# Fitting a minibinder to an RNase H domain

An arginine on a helix of the target offers a binder both a positively charged tip for pairing and a long hydrocarbon stem for packing. The target is an RNase H type-1 domain-containing protein from the Microgenomates group, and its partner here is a helical minibinder of 63 residues. All structures and effects described below are computed predictions, untested by experiment.

Target sequence: MESKNSLKVFSDGGARGNPGPAASAFLVKDCDNNIIFQSAKKIGYTTNNVAEYTAVKMAMDWLVENNKENFSINFFLDSQLVVNQLKGLFKIKNENLKRLVLLIKAQETRFKAGVTYQHIPREENKEADLLVNKALDNSPLAL

Starting binder: QMSPEDREFLRAMLRLYFYYRKQGLPEEAEEIKEEIKEFLVKFVGSPEKAKKILEELIKKYEQ

Folding the sequences together gives this model.
């Protein structure tokens, strides 16, 4: 049974092309699996990996801004590579990705009940994937 | 010279450095200290100046 002091975060990021127009999204579920927040944003022209890390950063920022630092935070992502890197299993050589990861790691220090990252199959991350695709399909006019 | 994003990054790295020190993780703390020095070189143009500035920041933060 899940703790009432825990939140699940499902995140995803993607680009149309690699690189290409990209978006990042996350949704937050409480212990009863109710969605308590969701967000998606276009993030410009970049890679799938940058979009996936950006989604985690967006979620962490929201959790801090919304006083969720006392919760245990369980992230669910459909990228094994990103999960492994966030758990510290692989060194990151790409300078842009390293900066994102270090920003995420600094935010992790705010969550005294802990942050975990778990890989899930893509078919189990459909809600986050839908948010990404909606953001990309609703491109603003060229201004 | 330093954008708001660069200042946020510097603060995050300092937070992470002191967190690892507090947790008794000196190797991790030293890795972050080196990352901060490399970052500062971009703005001051000298490893020696970056080292001095970092030492001052660490001293100031400990107060």
């Amino acid at each position: 049974m899940e703790s009432k002091n825990s939140l699940k975060v499902f995140s995803d990021g993607g680009a149309r092309g690699n690189p290409g127009p990209a978006a990042s999204a996350f949704l937050v579920k409480d212990c009863d699996n109710n969605i308590i927040f969701q967000s998606a944003k276009k993030i410009g022209y970049t890679t799938n990996n940058v979009a996936e890390y950006t989604a985690v950063k967006m979620a962490m920022d929201w959790l801090v801004e919304n006083n969720k630092e006392n919760f245990s935070i369980n992230f669910f992502l459909d990228s094994q590579l990103v999960v492994n890197q966030l758990k510290g299993l692989f060194k990151i050589k790409n300078e842009n990705l390293k900066r994102l990861v270090l920003l995420i790691k600094a935010q992790e220090t705010r969550f005294k009940a802990g942050v975990t990252y778990q890989h899930i199959p893509r078919e189990e991350n459909k809600e986050a994937d839908l948010l990404v695709n909606k953001a990309l399909d609703n491109s603003p006019l060229a201004l | 010279q330093m954008s708001p994003e660069d200042r946020e990054f510097l603060r995050a790295m300092l937070r992470l450095y002191f967190y690892y020190r507090k947790q008794g993780l000196p190797e991790e703390a030293e890795e972050i200290k080196e990352e901060i020095k490399e970052f500062l070189v971009k703005f001051v143009g000298s490893p020696e100046k970056a080292k001095k500035i970092l030492e001052e920041l660490i001293k100031k933060y400990e107060q």

That arginine, R99, forms a hydrogen bond with the backbone of binder E5 and a salt bridge with binder D6. The binder's first helix lays F9, M13, L16 and Y19 along the target from R99 to T109, while E35 on its second helix pairs with target K98. Each round modifies the working design, the best so far, beginning with this sequence.

## Round 1: A12L/E35Q

A12L/E35Q gives a large predicted loss. Binder A12 only grazes target L103 and A106, whereas leucine presses against A106. Neutral Q35 gives up the salt bridge to target K98, and binder E8 loses its bridge to target K57. Crowding and lost charge pairing may both contribute.

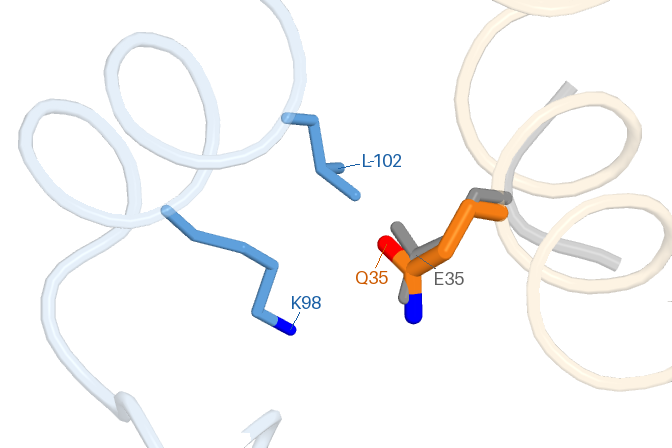
E35Q beside target K98 and L102, with the old side chain in gray, the new one in orange and target residues in blue. Each close-up shows one of several predicted models, with close polar atoms joined by dashes; the description keeps to bonds found in a majority of the models.

## Round 2: A12V/L16T

With A12V/L16T, predicted affinity falls steeply. No reliable binding geometry emerges, so the new contacts are unknown. Binder L16 normally rests against target K105 and A106, which a short, polar threonine would probably cover poorly. Both new residues also branch at the beta carbon, a shape that helices disfavor.

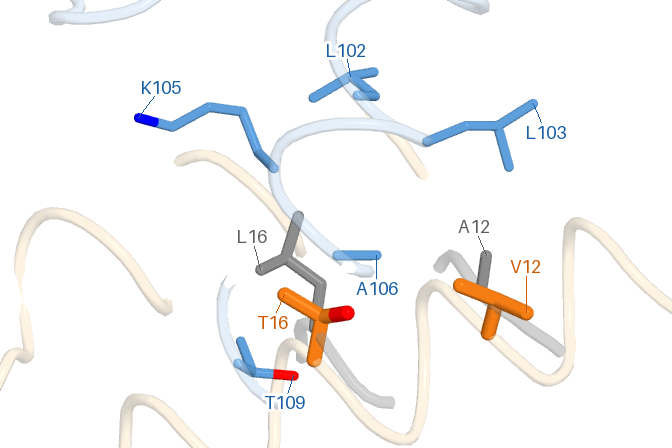
L16T and A12V with target L102, L103, K105, A106 and T109.

## Round 3: R15A/E35D

R15A/E35D brings a predicted loss. Binder R15 hydrogen-bonds to target T109 and lies against R110 despite their shared charge, and alanine does neither. Because D35 still forms the salt bridge to target K98, the missing arginine is a plausible cause, although the shorter acid also gives up packing against that lysine.

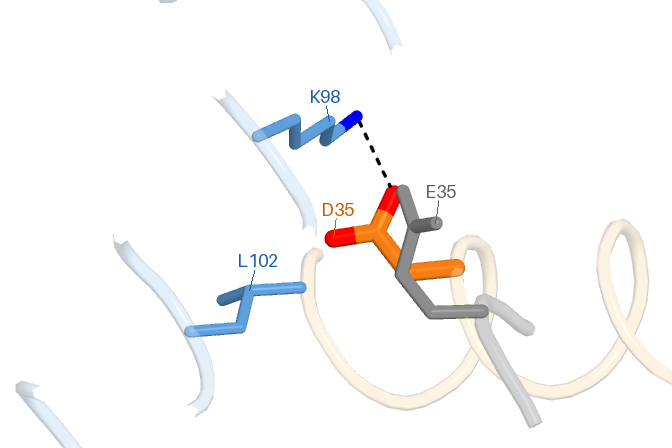
E35D near target K98 and L102.

## Round 4: A12F/R15Y

Predicted affinity falls sharply with A12F/R15Y, and the binder cannot be placed with confidence. A phenyl ring may not fit where alanine faces target L103 and A106, and tyrosine may fail to reproduce the arginine's reach to target T109 and R110.

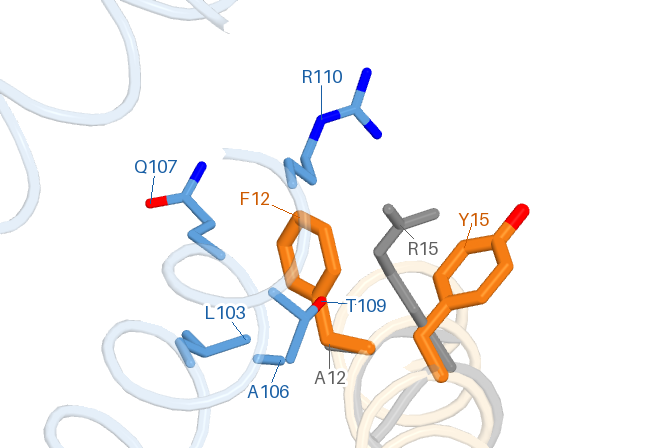
R15Y and A12F with target L103, A106, Q107, T109 and R110.

## Round 5: D6W/E35K

D6W/E35K produces a large predicted loss. The salt bridges to target R99 and K98 both disappear: W6 finds no lasting contact, and K35 merely brushes target L102. Binder R15 gains packing against target A106, apparently too little to offset removing two acids from beside a basic patch.

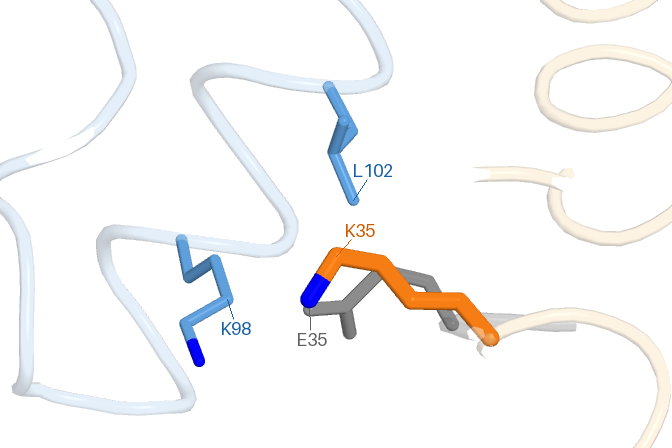
E35K beside target K98 and L102.

## Round 6: A12R/R15K

For A12R/R15K, the predicted loss is large. The long R12 only skims target L103, A106 and Q107, while K15 keeps its charge but holds no steady contact. This suggests that position 15 uses arginine's shape and hydrogen bonding more than its charge. Elsewhere, binder E35 gains packing on target L102, and binder E8 loses its bridge to target K57.

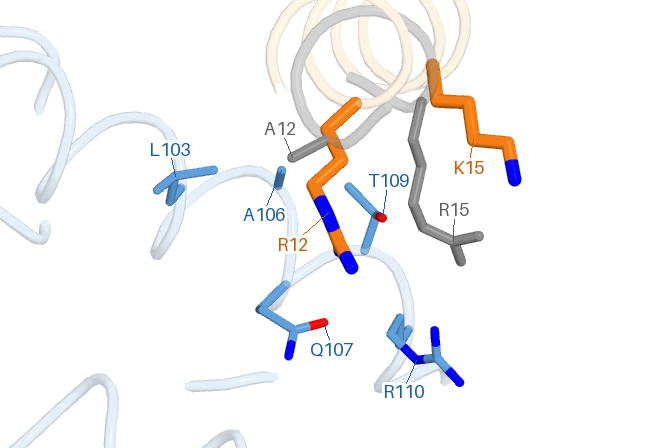
A12R and R15K with target L103, A106, Q107, T109 and R110.

## Round 7: V44T/K51E

V44T/K51E leaves predicted affinity essentially unchanged. These positions, on the binder's second and third helices, have no persistent contact with the target before or after, which may be why even a charge reversal is tolerated. The starting sequence remains the working design.

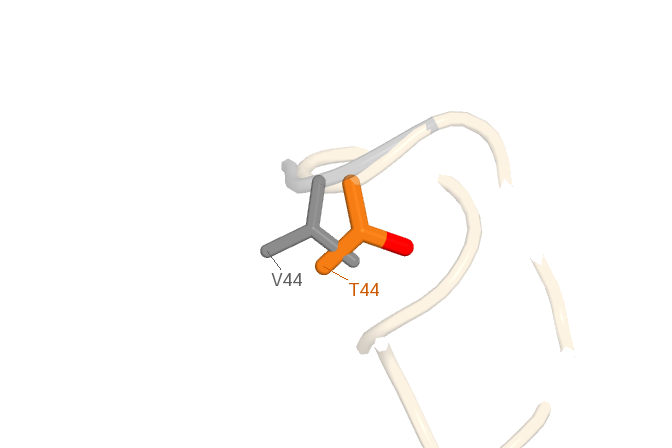
V44T, with no target residue near enough to draw.

## Round 8: E8D/E35A

Predicted affinity falls with E8D/E35A. The shorter D8 no longer pairs with target K57, A35 cannot pair with target K98, and binder R15 loses its hold on target T109 and R110. Binder E38 takes over the bridge to K98 and binder E28 settles against target L89, but these contacts seem insufficient compensation.

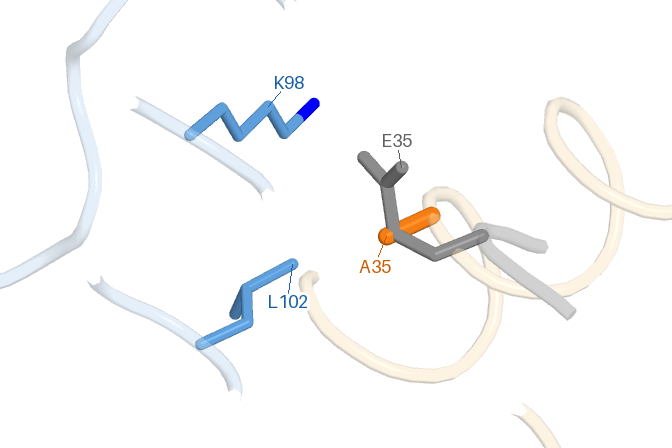
E35A near target K98 and L102.

## Round 9: F9T/F39D

A large predicted loss follows F9T/F39D. The ring of binder F9 spans target R99, L102 and L103, whereas threonine packs against R99 alone, adding a hydrogen bond to it. D39 loses the light touch that F39 had on that arginine. Binder A12 and Y20 gain packing on target L103 and L89, respectively, while binder E35 loses its packing on target K98. Poorer cover of the leucine pair is a likely cause, though the new charge at 39 could also unsettle the binder's fold.

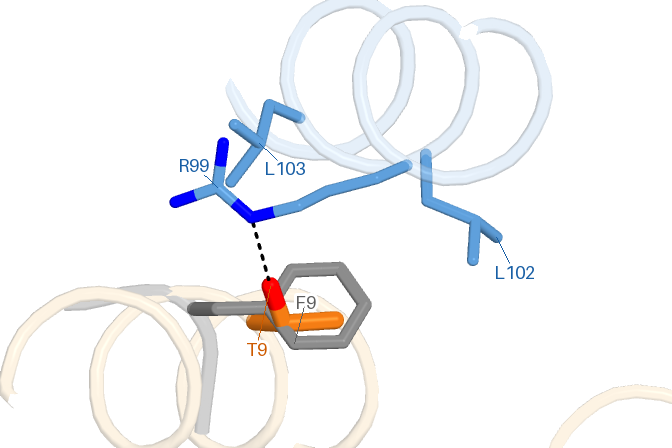
F9T with target R99, L102 and L103.

## Round 10: E5D/E55D

E5D/E55D makes no appreciable difference to predicted affinity and is not kept. Binder position 5 bonds to target R99 through its backbone, which aspartate preserves, and position 55 stays out of contact. The bridge from binder E8 to target K57 disappears, suggesting that it is dispensable and explains little of the earlier losses.

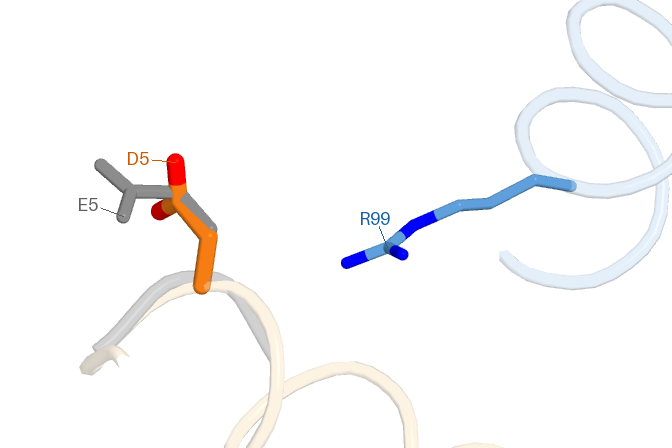
E5D beside target R99.

## Round 11: E5D/R21N

With E5D/R21N, predicted affinity rises, and this variant becomes the working design. D5 keeps the backbone bond to target R99, and position 21 on the first helix has no steady target contact in either form. Binder L16 now also packs against target L102, which may improve hydrophobic burial. Since E5D brings no benefit alongside E55D, R21N may be involved, but neither substitution is tested alone.

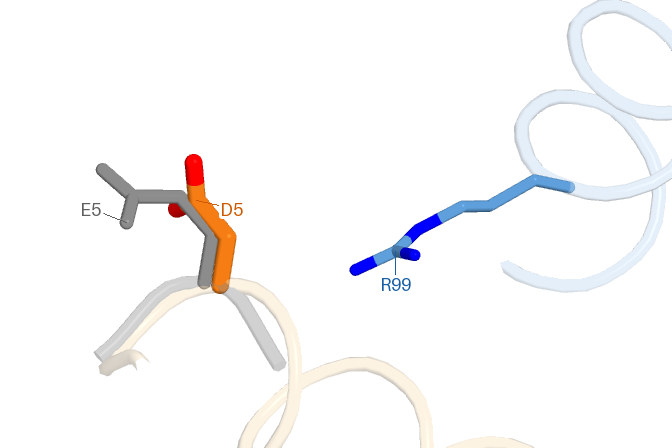
E5D and the neighboring target residue R99.

## Round 12: A29R/E38K

A29R/E38K yields a predicted gain, and both substitutions join the working design. Their own contacts do not explain it: R29, like the alanine it replaces, stays clear of the target, and K38 brings a like charge near target K98, where E38 had no steady contact. Binder I32 does gain packing against target L102, so the second helix may sit more favorably.

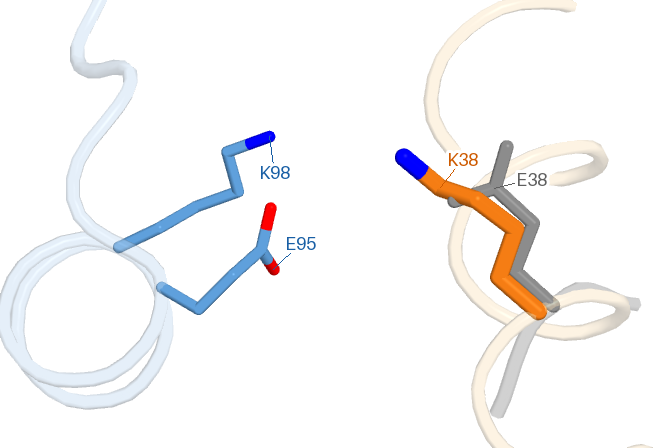
E38K near target E95 and K98.

## Round 13: M13L/I53R

Predicted affinity holds level with M13L/I53R, so the working design stands. Leucine covers target L102 as methionine does, and position 53 remains off the interface. Binder E28 gains packing on target F90, perhaps offsetting the lost salt bridge from binder E31 to target K91 and the lost packing of binder I32 and E35.

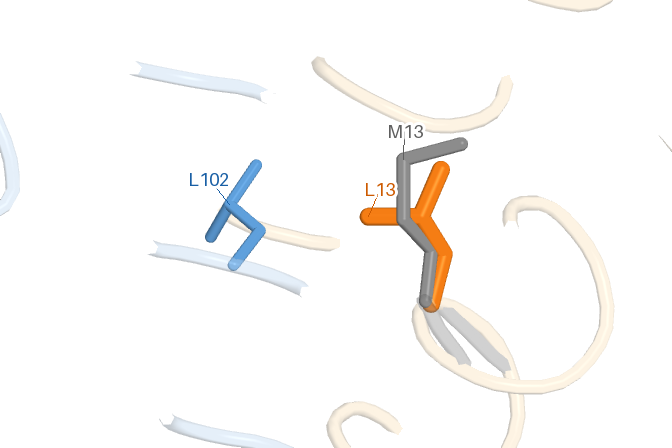
M13L beside target L102.

## Round 14: E8F/L16P

E8F/L16P causes a large predicted loss, with no dependable placement of the binder. In the working design, E8 only brushes target K57 and L103, but L16 lies against target L102, K105 and A106. Proline removes that side chain's reach and lacks the amide hydrogen a helix needs, making it the likelier cause, although F8 may contribute.

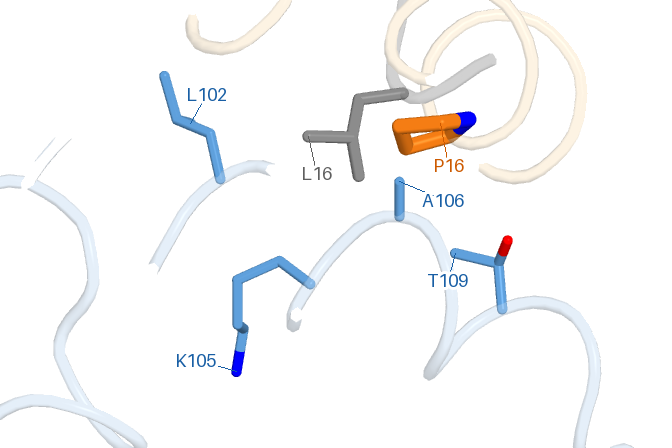
L16P with target L102, K105, A106 and T109.

## Round 15: K51E/I53R

K51E/I53R is neutral for predicted affinity and is set aside. Neither of these third-helix positions engages the target before or after, in keeping with their tolerance in earlier pairings.

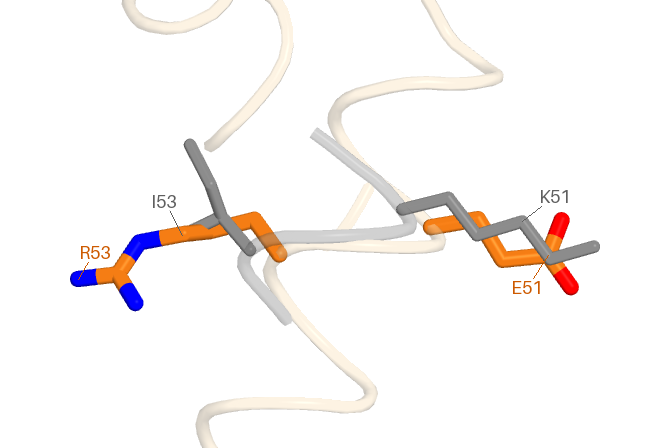
K51E and I53R, with no target residue close enough to show.

## Round 16: L25M/K51E

After L25M/K51E, predicted affinity is about the same, and the working design is retained. One hydrophobic residue replaces another in a binder loop, and neither position makes a lasting target contact in either version.

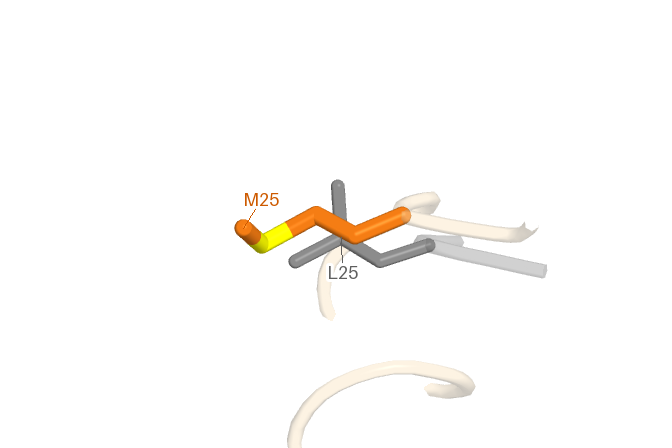
L25M, with no target residue within drawing range.

## Round 17: A12W/E31H

With A12W/E31H, predicted affinity falls far, and the model finds no trustworthy complex. Tryptophan probably overfills the space facing target L103 and A106, while histidine replaces the acid that pairs with target K91. Every larger residue tried at position 12 accompanies a large predicted loss, though always together with a second substitution.

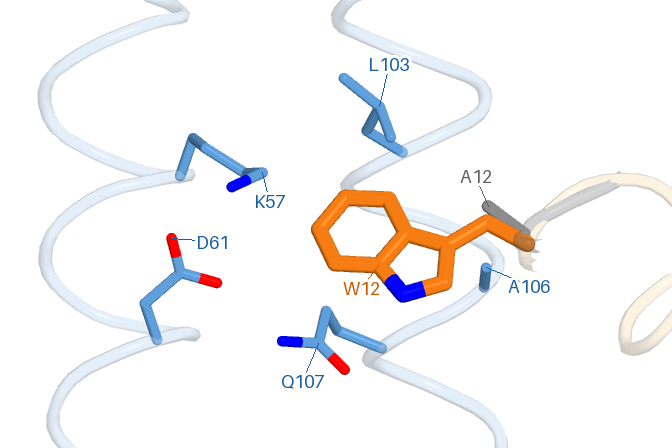
A12W laid onto the earlier design's pose, with target K57, D61, L103, A106 and Q107.

## The resulting design: E5D/R21N/A29R/E38K

The best design is the one from round 12, which has a confidently modelled interface and a large predicted gain over the start.

Final binder: QMSPDDREFLRAMLRLYFYYNKQGLPEEREEIKEEIKKFLVKFVGSPEKAKKILEELIKKYEQ

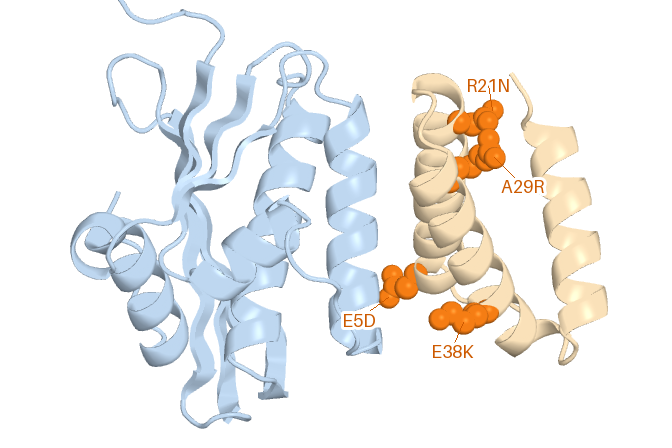
The whole final complex, with the target in pale blue, the binder in pale orange and the side chains changed by E5D/R21N/A29R/E38K as orange spheres.

## What this target wants from a binder

The predictions favor an unbroken first helix with a hydrophobic face. Binder F9 covers target R99, L102 and L103, methionine or leucine at 13 meets target L102, and binder L16 spans target L102, K105 and A106. Binder Y19 rests on target T109, while I32 from the second helix adds cover to target L102. Both predicted gains coincide with added packing on that leucine, although neither comes with a substitution that touches it.

Around this center, the predictions favor acids at binder positions 6 and 35, facing target R99 and K98, and less certainly at 31, facing target K91. Arginine suits position 15, where it hydrogen-bonds to target T109 and the backbone of A106 and packs against R110. Position 5 works through its backbone and accepts either acid.

Because the substitutions come in pairs, the cautions are inferences. The predictions disfavor anything larger than alanine at binder position 12, a small polar residue at 9, threonine or proline at 16, and removal of the acids at 6 and 35. Positions away from the interface, such as 25, 44, 51, 53 and 55, accept the substitutions tried with little predicted effect.